Designing a minibinder against a STAS domain

The surface this binder covers is a patch of helices and adjoining loops on a STAS domain-containing protein from Solirubrobacterales. The binder is a 73-residue miniprotein. Nothing here is measured: every structure and outcome is a computed prediction.

Target sequence: MKQPPAVTILTGELDLHASRTLGQRLSEEVGAGVTASDVILDLSAVSFIDSSALGVIVQADQRLGRQGRGLALVAPEGTAAADLVKITHVDRSLRVAATREEAQARLAETTTATATAATATAAANGDTAAPPPTPS

Starting binder, the first running best: SNPPIRRITVEVDGEEYPAYYRIDKKGKVRLVMFNEVDREIFKDFGELYGEENFEEGEELHDAVLEQVKKEVQ

Predicted structure:
């Protein structure tokens, strides 16, 4: 069984200046390495958030993804984070959920889908043919 | 509930930006986003506001915010 995701609770205002500190915290989580769990960022208590903070979170998601680790956001309806998700459509690129339970489910789905997608990409249809030569 | 997010187009150095902002309960203008709303551009935000490019992103953010303040205050 996989470890349960680690939950990081964020509070207050995630503005341009707070994004530096957020980036450092997320870099520390990336630095925990490939044996560490998936990550849930809980934004339920965040009172303001802007695109600089989302940008930092997107970058952390990409870095974690390179380690085979997932990231999901908790952004309940009516919160500042949910408002920002609506105008950015970032939920098409990030796992965004209204609850921690949904965030966990999204992370479990990605683990299964990633394994399937890697096979499909290699052969255009999964595991039926040798992959074509990869460009560099 | 949260103050509504509003939108205004502003110009900085000859470039137009679709600025998204809210006015908080203290009357302060808070810039939420200022690029075209496009998921591919949002990936570029991650690079702009990442560890390596923060100062350049901060200058542009501040310049857009100043123009929004001039238009809405």
């Amino acid at each position: 069984m996989k470890q349960p995701p680690a939950v990081t609770i964020l509070t207050g205002e995630l503005d341009l200046h707070a994004s530096r500190t957020l980036g450092q915290r997320l870099s520390e989580e990336v630095g925990a390495g490939v044996t560490a769990s998936d990550v849930i960022l809980d934004l339920s208590a965040v009172s303001f958030i802007d695109s600089s903070a989302l940008g930092v979170i997107v970058q952390a998601d990409q870095r974690l993804g390179r380690q085979g680790r997932g990231l999901a956001l908790v952004a309940p309806e009516g919160t500042a984070a949910a408002d920002l998700v609506k105008i950015t459509h970032v939920d098409r690129s990030l796992r965004v959920a209204a609850t921690r339970e949904e965030a966990q489910a999204r992370l479990a789905e990605t683990t299964t889908a990633t394994a399937t997608a890697a096979t499909a990409t290699a052969a255009a249809n999964g595991d039926t043919a040798a992959p074509p030569p990869t460009p560099s | 509930s949260n103050p509504p997010i509003r939108r205004i187009t502003v110009e900085v150095d000859g470039e137009e930006y679709p600025a998204y902002y809210r006015i908080d309960k203290k009357g302060k203008v808070r810039l939420v986003m200022f690029n075209e709303v496009d998921r591919e551009i949002f990936k570029d935000f991650g690079e702009l506001y990442g560890e390596e490019n923060f100062e350049e992103g901060e200058e542009l953010h501040d310049a857009v915010l100043e123009q929004v303040k001039k238009e809405v205050q």

Round 1. True or false: R30W+F42S strengthens modelled binding to the target.

Prediction: False; binding is essentially unchanged, and the starting design stays. On the binder's third strand, Trp30 gives up arginine's salt bridges to target Glu13 and Asp15 but lies against both, and against Phe48. The binder's loop residue Ser42 loses phenylalanine's contact with target Leu54 and Val58, keeps Val90 and hydrogen-bonds to Ser93. Gains and losses may cancel.

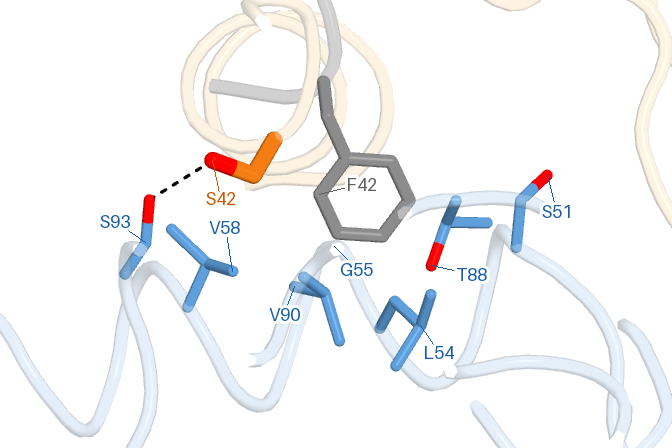
F42S near target Leu54, Val58, Val90 and Ser93, with the old side chain gray, the new one orange and target residues blue. Dashes in these pictures mark polar contacts in a single prediction; the discussion ignores those that don't recur across predictions.

Round 2. Does G46H+E51D undermine what the running best already does well against the target?

Prediction: No, it keeps pace, though it is not adopted. In the binder's first helix, His46 hydrogen-bonds to target Gln59, which glycine only grazed. The binder's loop residue Glu51 only brushed the target, so shortening it probably costs little at this stage.

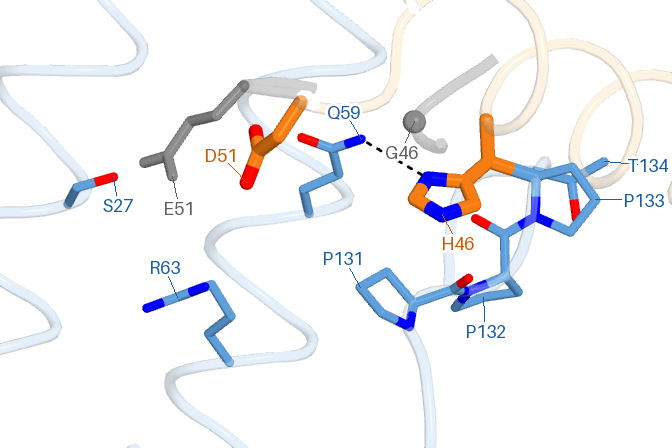
G46H+E51D near target Ser27, Gln59 and Arg63.

Round 3. Is the F45T+H61M variant expected to bind more tightly than the running best?

Prediction: No, less tightly. In the binder's first helix, Phe45 rested on target Ser51, which the smaller threonine no longer holds. In its second helix, Met61 meets target Leu16 as histidine did. The lost phenylalanine ring is the likelier cause.

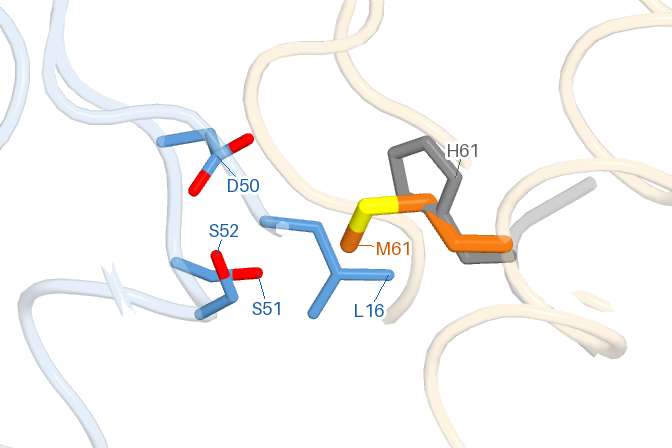
H61M near target Leu16, Asp50, Ser51 and Ser52.

Round 4. True or false: N2P+E58K strengthens modelled binding.

Prediction: True, binding improves, and this becomes the running best. In the binder's opening loop, Asn2 hydrogen-bonded to target Asp83 and the backbone of Gly78 and Thr79; proline instead nestles against Thr79 and Ala80. In the binder's second helix, Lys58 keeps contact with target Leu16 but forfeits glutamate's salt bridge to Arg20. Proline may stiffen the loop, though neither change is tested alone.

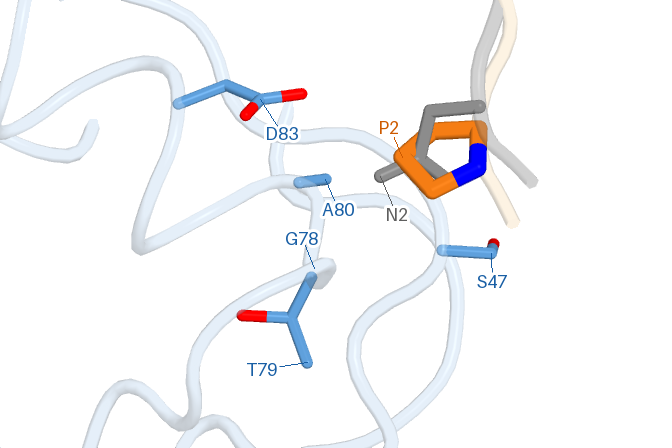
N2P near target Gly78, Thr79, Ala80 and Asp83.

Round 5. Does Y49F+D62L undermine what the running best does well?

Prediction: No, it builds on it, and both changes are kept. In the binder's first helix, Tyr49 touched target Leu16 and Ser52; without the hydroxyl, the ring settles over Ser51, Ser52 and Gly55. In its second helix, Leu62 reaches target Leu16, where aspartate had no lasting contact. Binder Glu51 also engages target Ser27, Gln59 and Arg63. Burying nonpolar surface plausibly drives the gain.

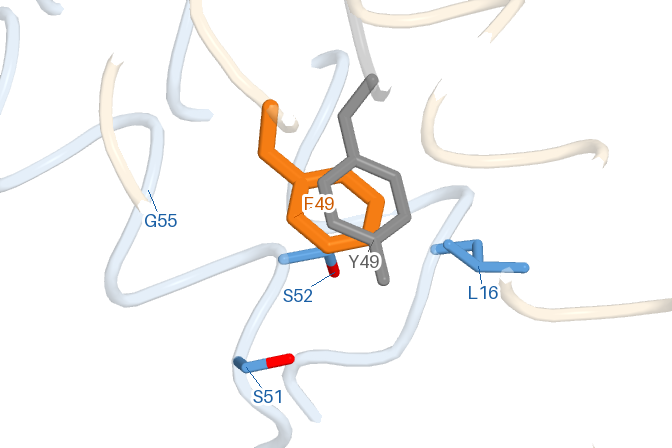
Y49F near target Leu16, Ser51, Ser52 and Gly55.

Round 6. Is the R30K+L31N variant expected to bind more tightly than the running best?

Prediction: No, far less tightly. The binder adopts a different pose. Its Arg30 paired with target Glu13 and leaned on Phe48, its Leu31 skimmed target Phe48 and Asp50, and neither replacement holds a contact. Positive charge alone apparently cannot secure this strand, though the polar Asn31 may also disturb it.

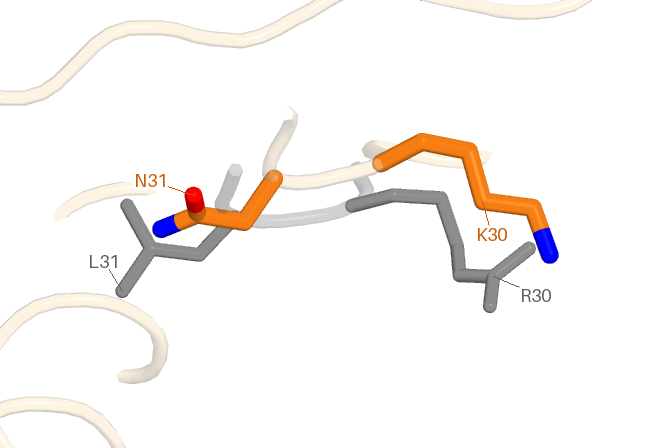
R30K+L31N, with the old binder overlaid on the new pose and no target residue near enough to draw.

Round 7. True or false: R30N+H61N strengthens modelled binding.

Prediction: False; binding gets much weaker. Again the binder sits differently. Its Asn30 loses arginine's hold on target Glu13 and Phe48, and its Asn61 loses histidine's contact with target Leu16 and Asp50. Short, polar asparagine may lack the reach for either site.

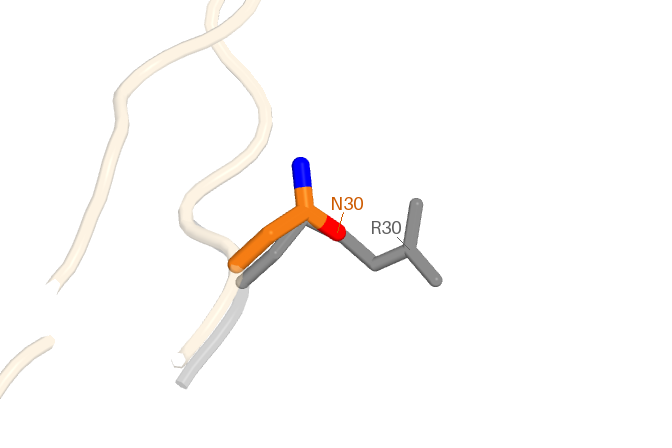
R30N, with the old binder overlaid on the new pose and no target residue in range.

Round 8. Does L31A+F45L undermine what the running best does well?

Prediction: Yes, it undermines it severely. Binder Ala31 stays at the fringe, as leucine did. Binder Phe45 spanned target Ser51, Leu54, Val58 and Thr88, but Leu45 meets Gln59 instead as the pose slips and binder Phe49 comes away. As in round 3, this suggests that position 45 needs a broad ring.

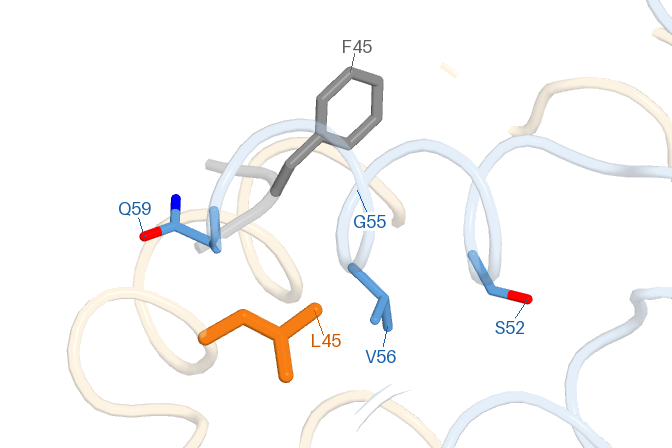
F45L near target Gly55, Val56 and Gln59, with the old binder overlaid on the new pose.

Round 9. Is the E51D+H61N variant expected to bind more tightly than the running best?

Prediction: No, far less tightly. Binder Asp51 loses glutamate's hydrogen bonds to target Ser27 and Gln59 and its salt bridge to Arg63. Binder Asn61 leaves target Leu16 and Asp50. E51D appeared harmless in round 2, but Glu51 now has more to lose; H61N may share the blame.

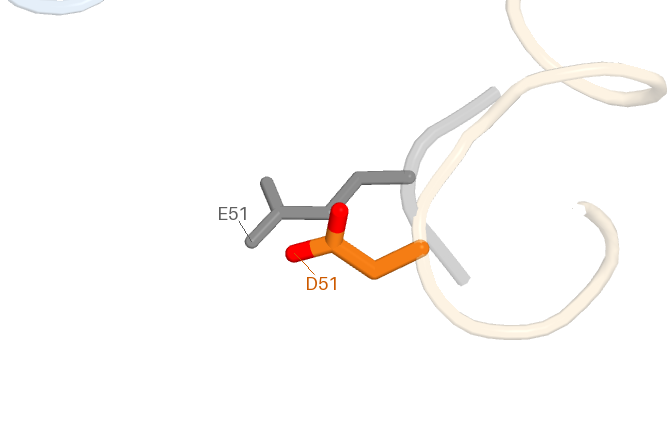
E51D, with the old binder overlaid on the new pose and no target residue nearby.

Round 10. True or false: F34M+E52K strengthens modelled binding.

Prediction: False; binding gets much weaker. Both changes lie in binder loops: Phe34 only grazed target Ser51, Glu52 had no stable partner, and neither replacement finds one. Binder Glu51 loses its hydrogen bonds, but the direct contacts do not explain so large a drop.

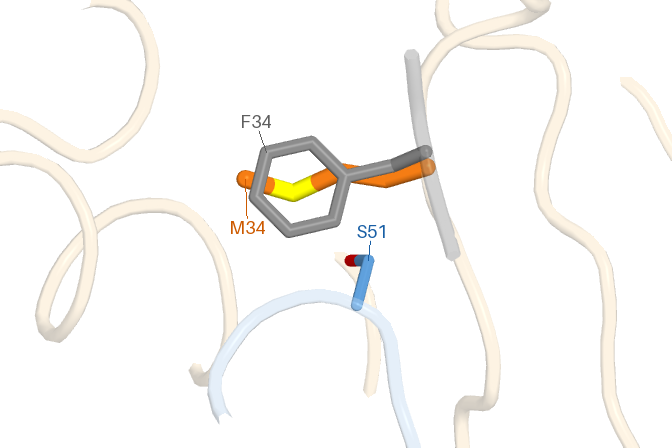
F34M near target Ser51.

Round 11. Does R22I+F54Y undermine what the running best does well?

Prediction: Yes, it undermines it. On the binder's second strand, Ile22 trades arginine's salt bridge with target Asp83 for contact with Phe48. In its second helix, Phe54 fitted among target Leu16, Ser19, Arg20, Ser52 and Val56. Tyrosine keeps Arg20 and hydrogen-bonds to the Leu16 backbone as the pose moves. That bond may be poor payment for the lost packing and charge pair.

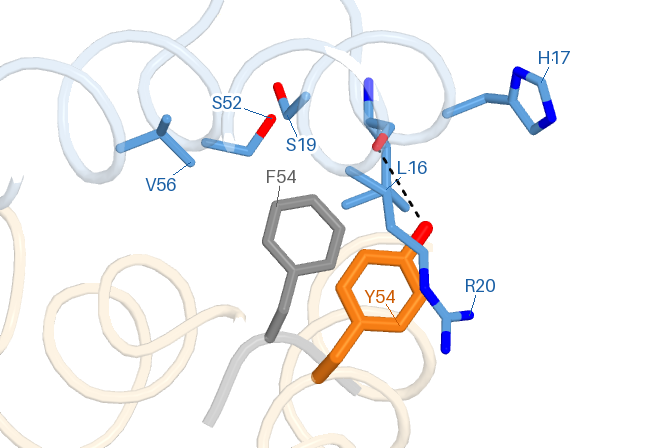
F54Y near target Leu16, Ser19, Arg20, Ser52 and Val56.

Round 12. Is the R30E+F49R variant expected to bind more tightly than the running best?

Prediction: No, far less tightly. Binder Glu30 still touches target Phe48 but puts a negative charge beside Glu13, where arginine attracted it. Binder Arg49 abandons the ring's seat on target Ser51, Ser52 and Gly55. Repulsion and lost packing probably both contribute.

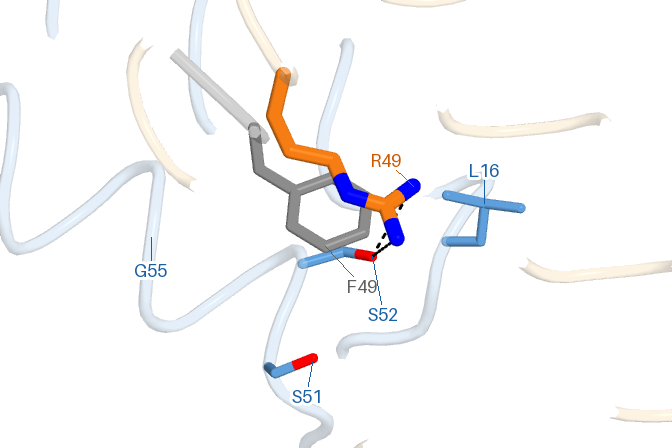
F49R near target Ser51, Ser52 and Gly55.

Round 13. True or false: M33Q+E51Y strengthens modelled binding.

Prediction: False; binding gets weaker. On the binder's third strand, Met33 lay against target Ser51, Ile87 and Thr88; glutamine hydrogen-bonds to Ser51 and keeps Thr88 but loses Ile87. Binder Tyr51 retains the backbone hydrogen bond to target Gln59 but drops Ser27 and Arg63. The missing salt bridge is a plausible cause.

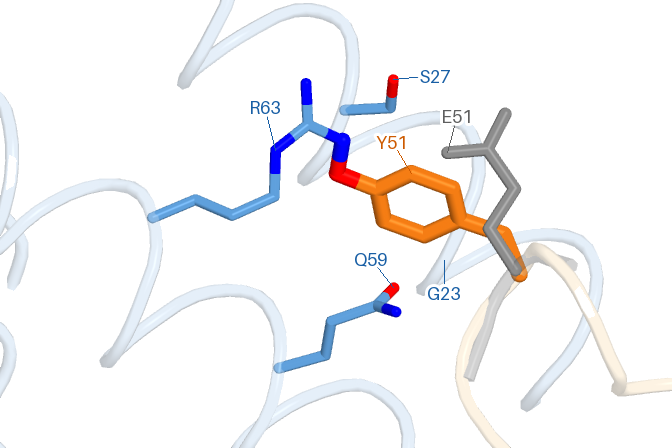
E51Y near target Ser27, Gln59 and Arg63.

Round 14. Does F49L+K58E undermine what the running best does well?

Prediction: Yes, it undermines it. Binder Glu58 regains its salt bridge to target Arg20, relieving a like-charge pairing, although binder Glu55 loses its own bridge there. Binder Leu49 leaves target Ser51, Ser52 and Gly55 for Arg63. A flat ring seems to suit those small residues better than a branched chain.

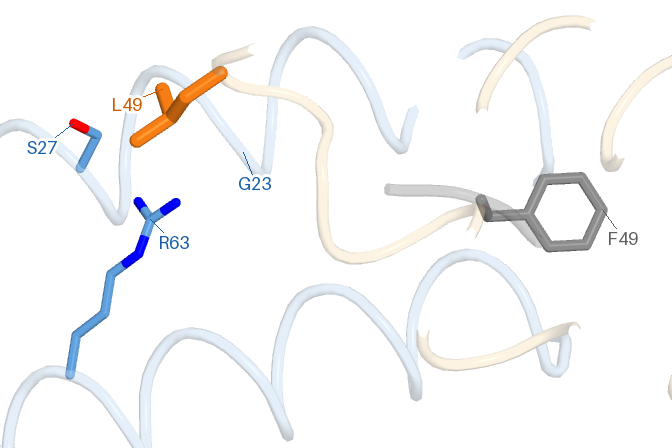
F49L near target Ser27 and Arg63, with the old binder overlaid on the new pose.

Round 15. Is the I5V+H61E variant expected to bind more tightly than the running best?

Prediction: No, far less tightly. In the binder's opening loop, Val5 keeps isoleucine's contact with target Ile87 but not Asp83. Binder Glu61 still meets target Leu16 but brings a negative charge close to Asp50, where histidine sat. That likely repulsion may explain why binder Phe49 also loses part of its footing.

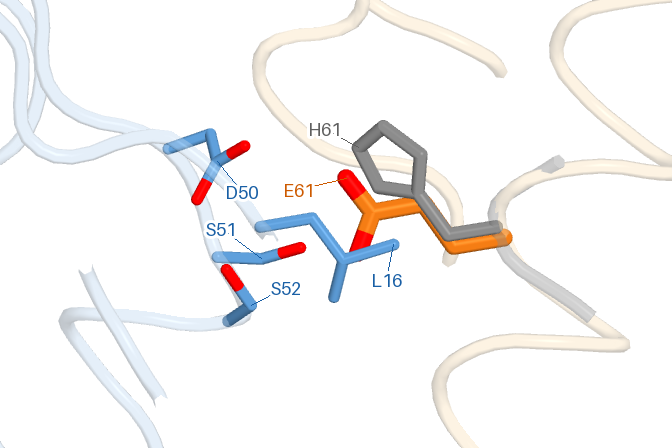
H61E near target Leu16 and Asp50.

Round 16. True or false: R30Q+E55Y strengthens modelled binding.

Prediction: False; binding gets much weaker. Binder Gln30 stays on target Phe48 but offers Glu13 a hydrogen bond in place of a salt bridge. In the binder's second helix, Tyr55 loses glutamate's bridge to target Arg20, and the pose drifts. Removing charge pairs at both sites may be too much.

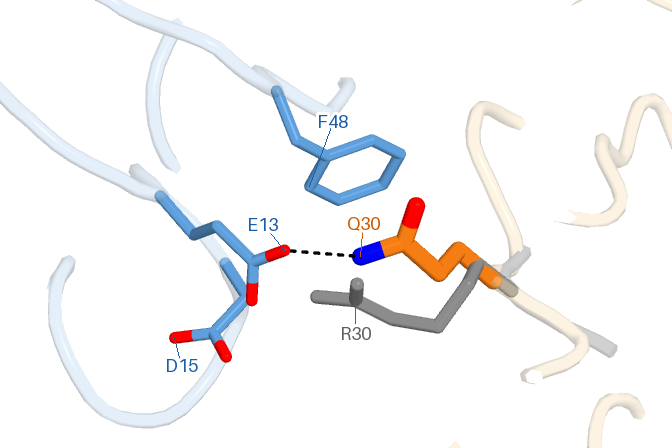
R30Q near target Glu13, Asp15 and Phe48.

Round 17. Does E15I+M33S undermine what the running best does well?

Prediction: No, it builds on it and becomes the running best. Position 15, on the binder's second strand, has no lasting target contact as glutamate or isoleucine. Binder Ser33 only skims target Ser51, Leu84, Ile87 and Thr88, making less contact than methionine. The contacts do not explain the gain; isoleucine may stabilize the strand, or serine may ease crowding.

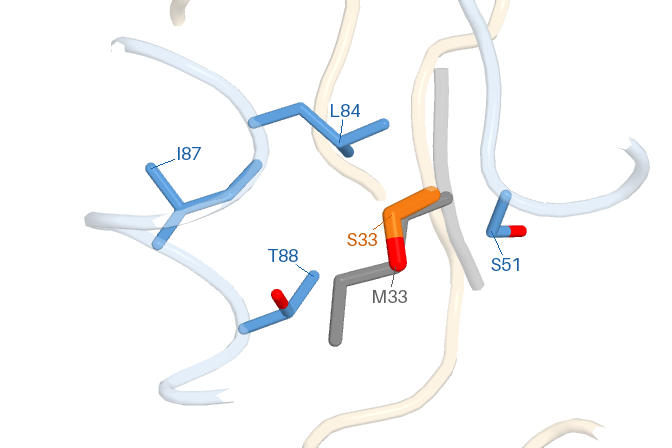
M33S near target Ser51, Leu84, Ile87 and Thr88.

The best design overall carries N2P+E15I+M33S+Y49F+E58K+D62L. It is predicted to bind far better than the start, and its interface is modelled with confidence.

Final binder: SPPPIRRITVEVDGIEYPAYYRIDKKGKVRLVSFNEVDREIFKDFGELFGEENFEEGKELHLAVLEQVKKEVQ

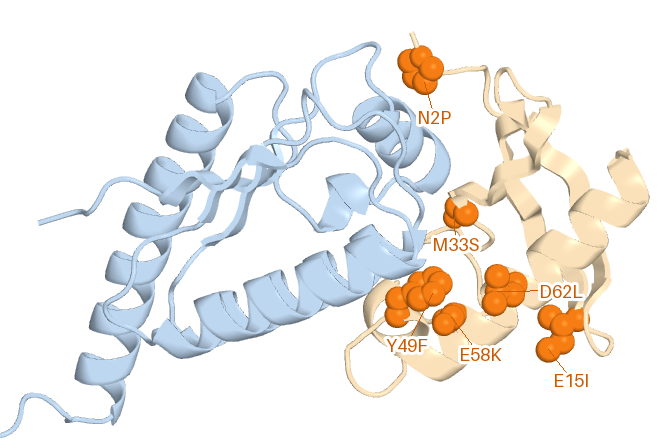
The final complex, with the target pale blue, the binder pale orange and side chains that differ from the start as orange spheres.

What does this target want from a binder? Because the changes come in pairs, each preference is an inference. The predictions favor phenylalanine at binder positions 45, 49 and 54, covering the target helix from Ser51 to Val56 and the surface beside Leu16. Target Leu16 is further enclosed by binder Lys58, His61 and the nonpolar Leu62. Binder Ile5 and Tyr20 cover target Ile87, while binder Val32 and Val37 make backbone hydrogen bonds to target Ser51 and Thr88. Proline at binder position 2 and a small serine at 33 each arrive in a favorable pair.

Around this core, the predictions favor long, oppositely charged partners: binder Arg30 for target Glu13, binder Arg22 for target Asp83, binder Glu51 for target Arg63 and binder Glu55 for target Arg20. Position 30 also seems to tolerate tryptophan, which keeps broad contact. The models argue against placing acids beside target Glu13 or Asp50, putting asparagine at binder position 30 or 61, and replacing the central phenylalanines with smaller, more polar or charged side chains.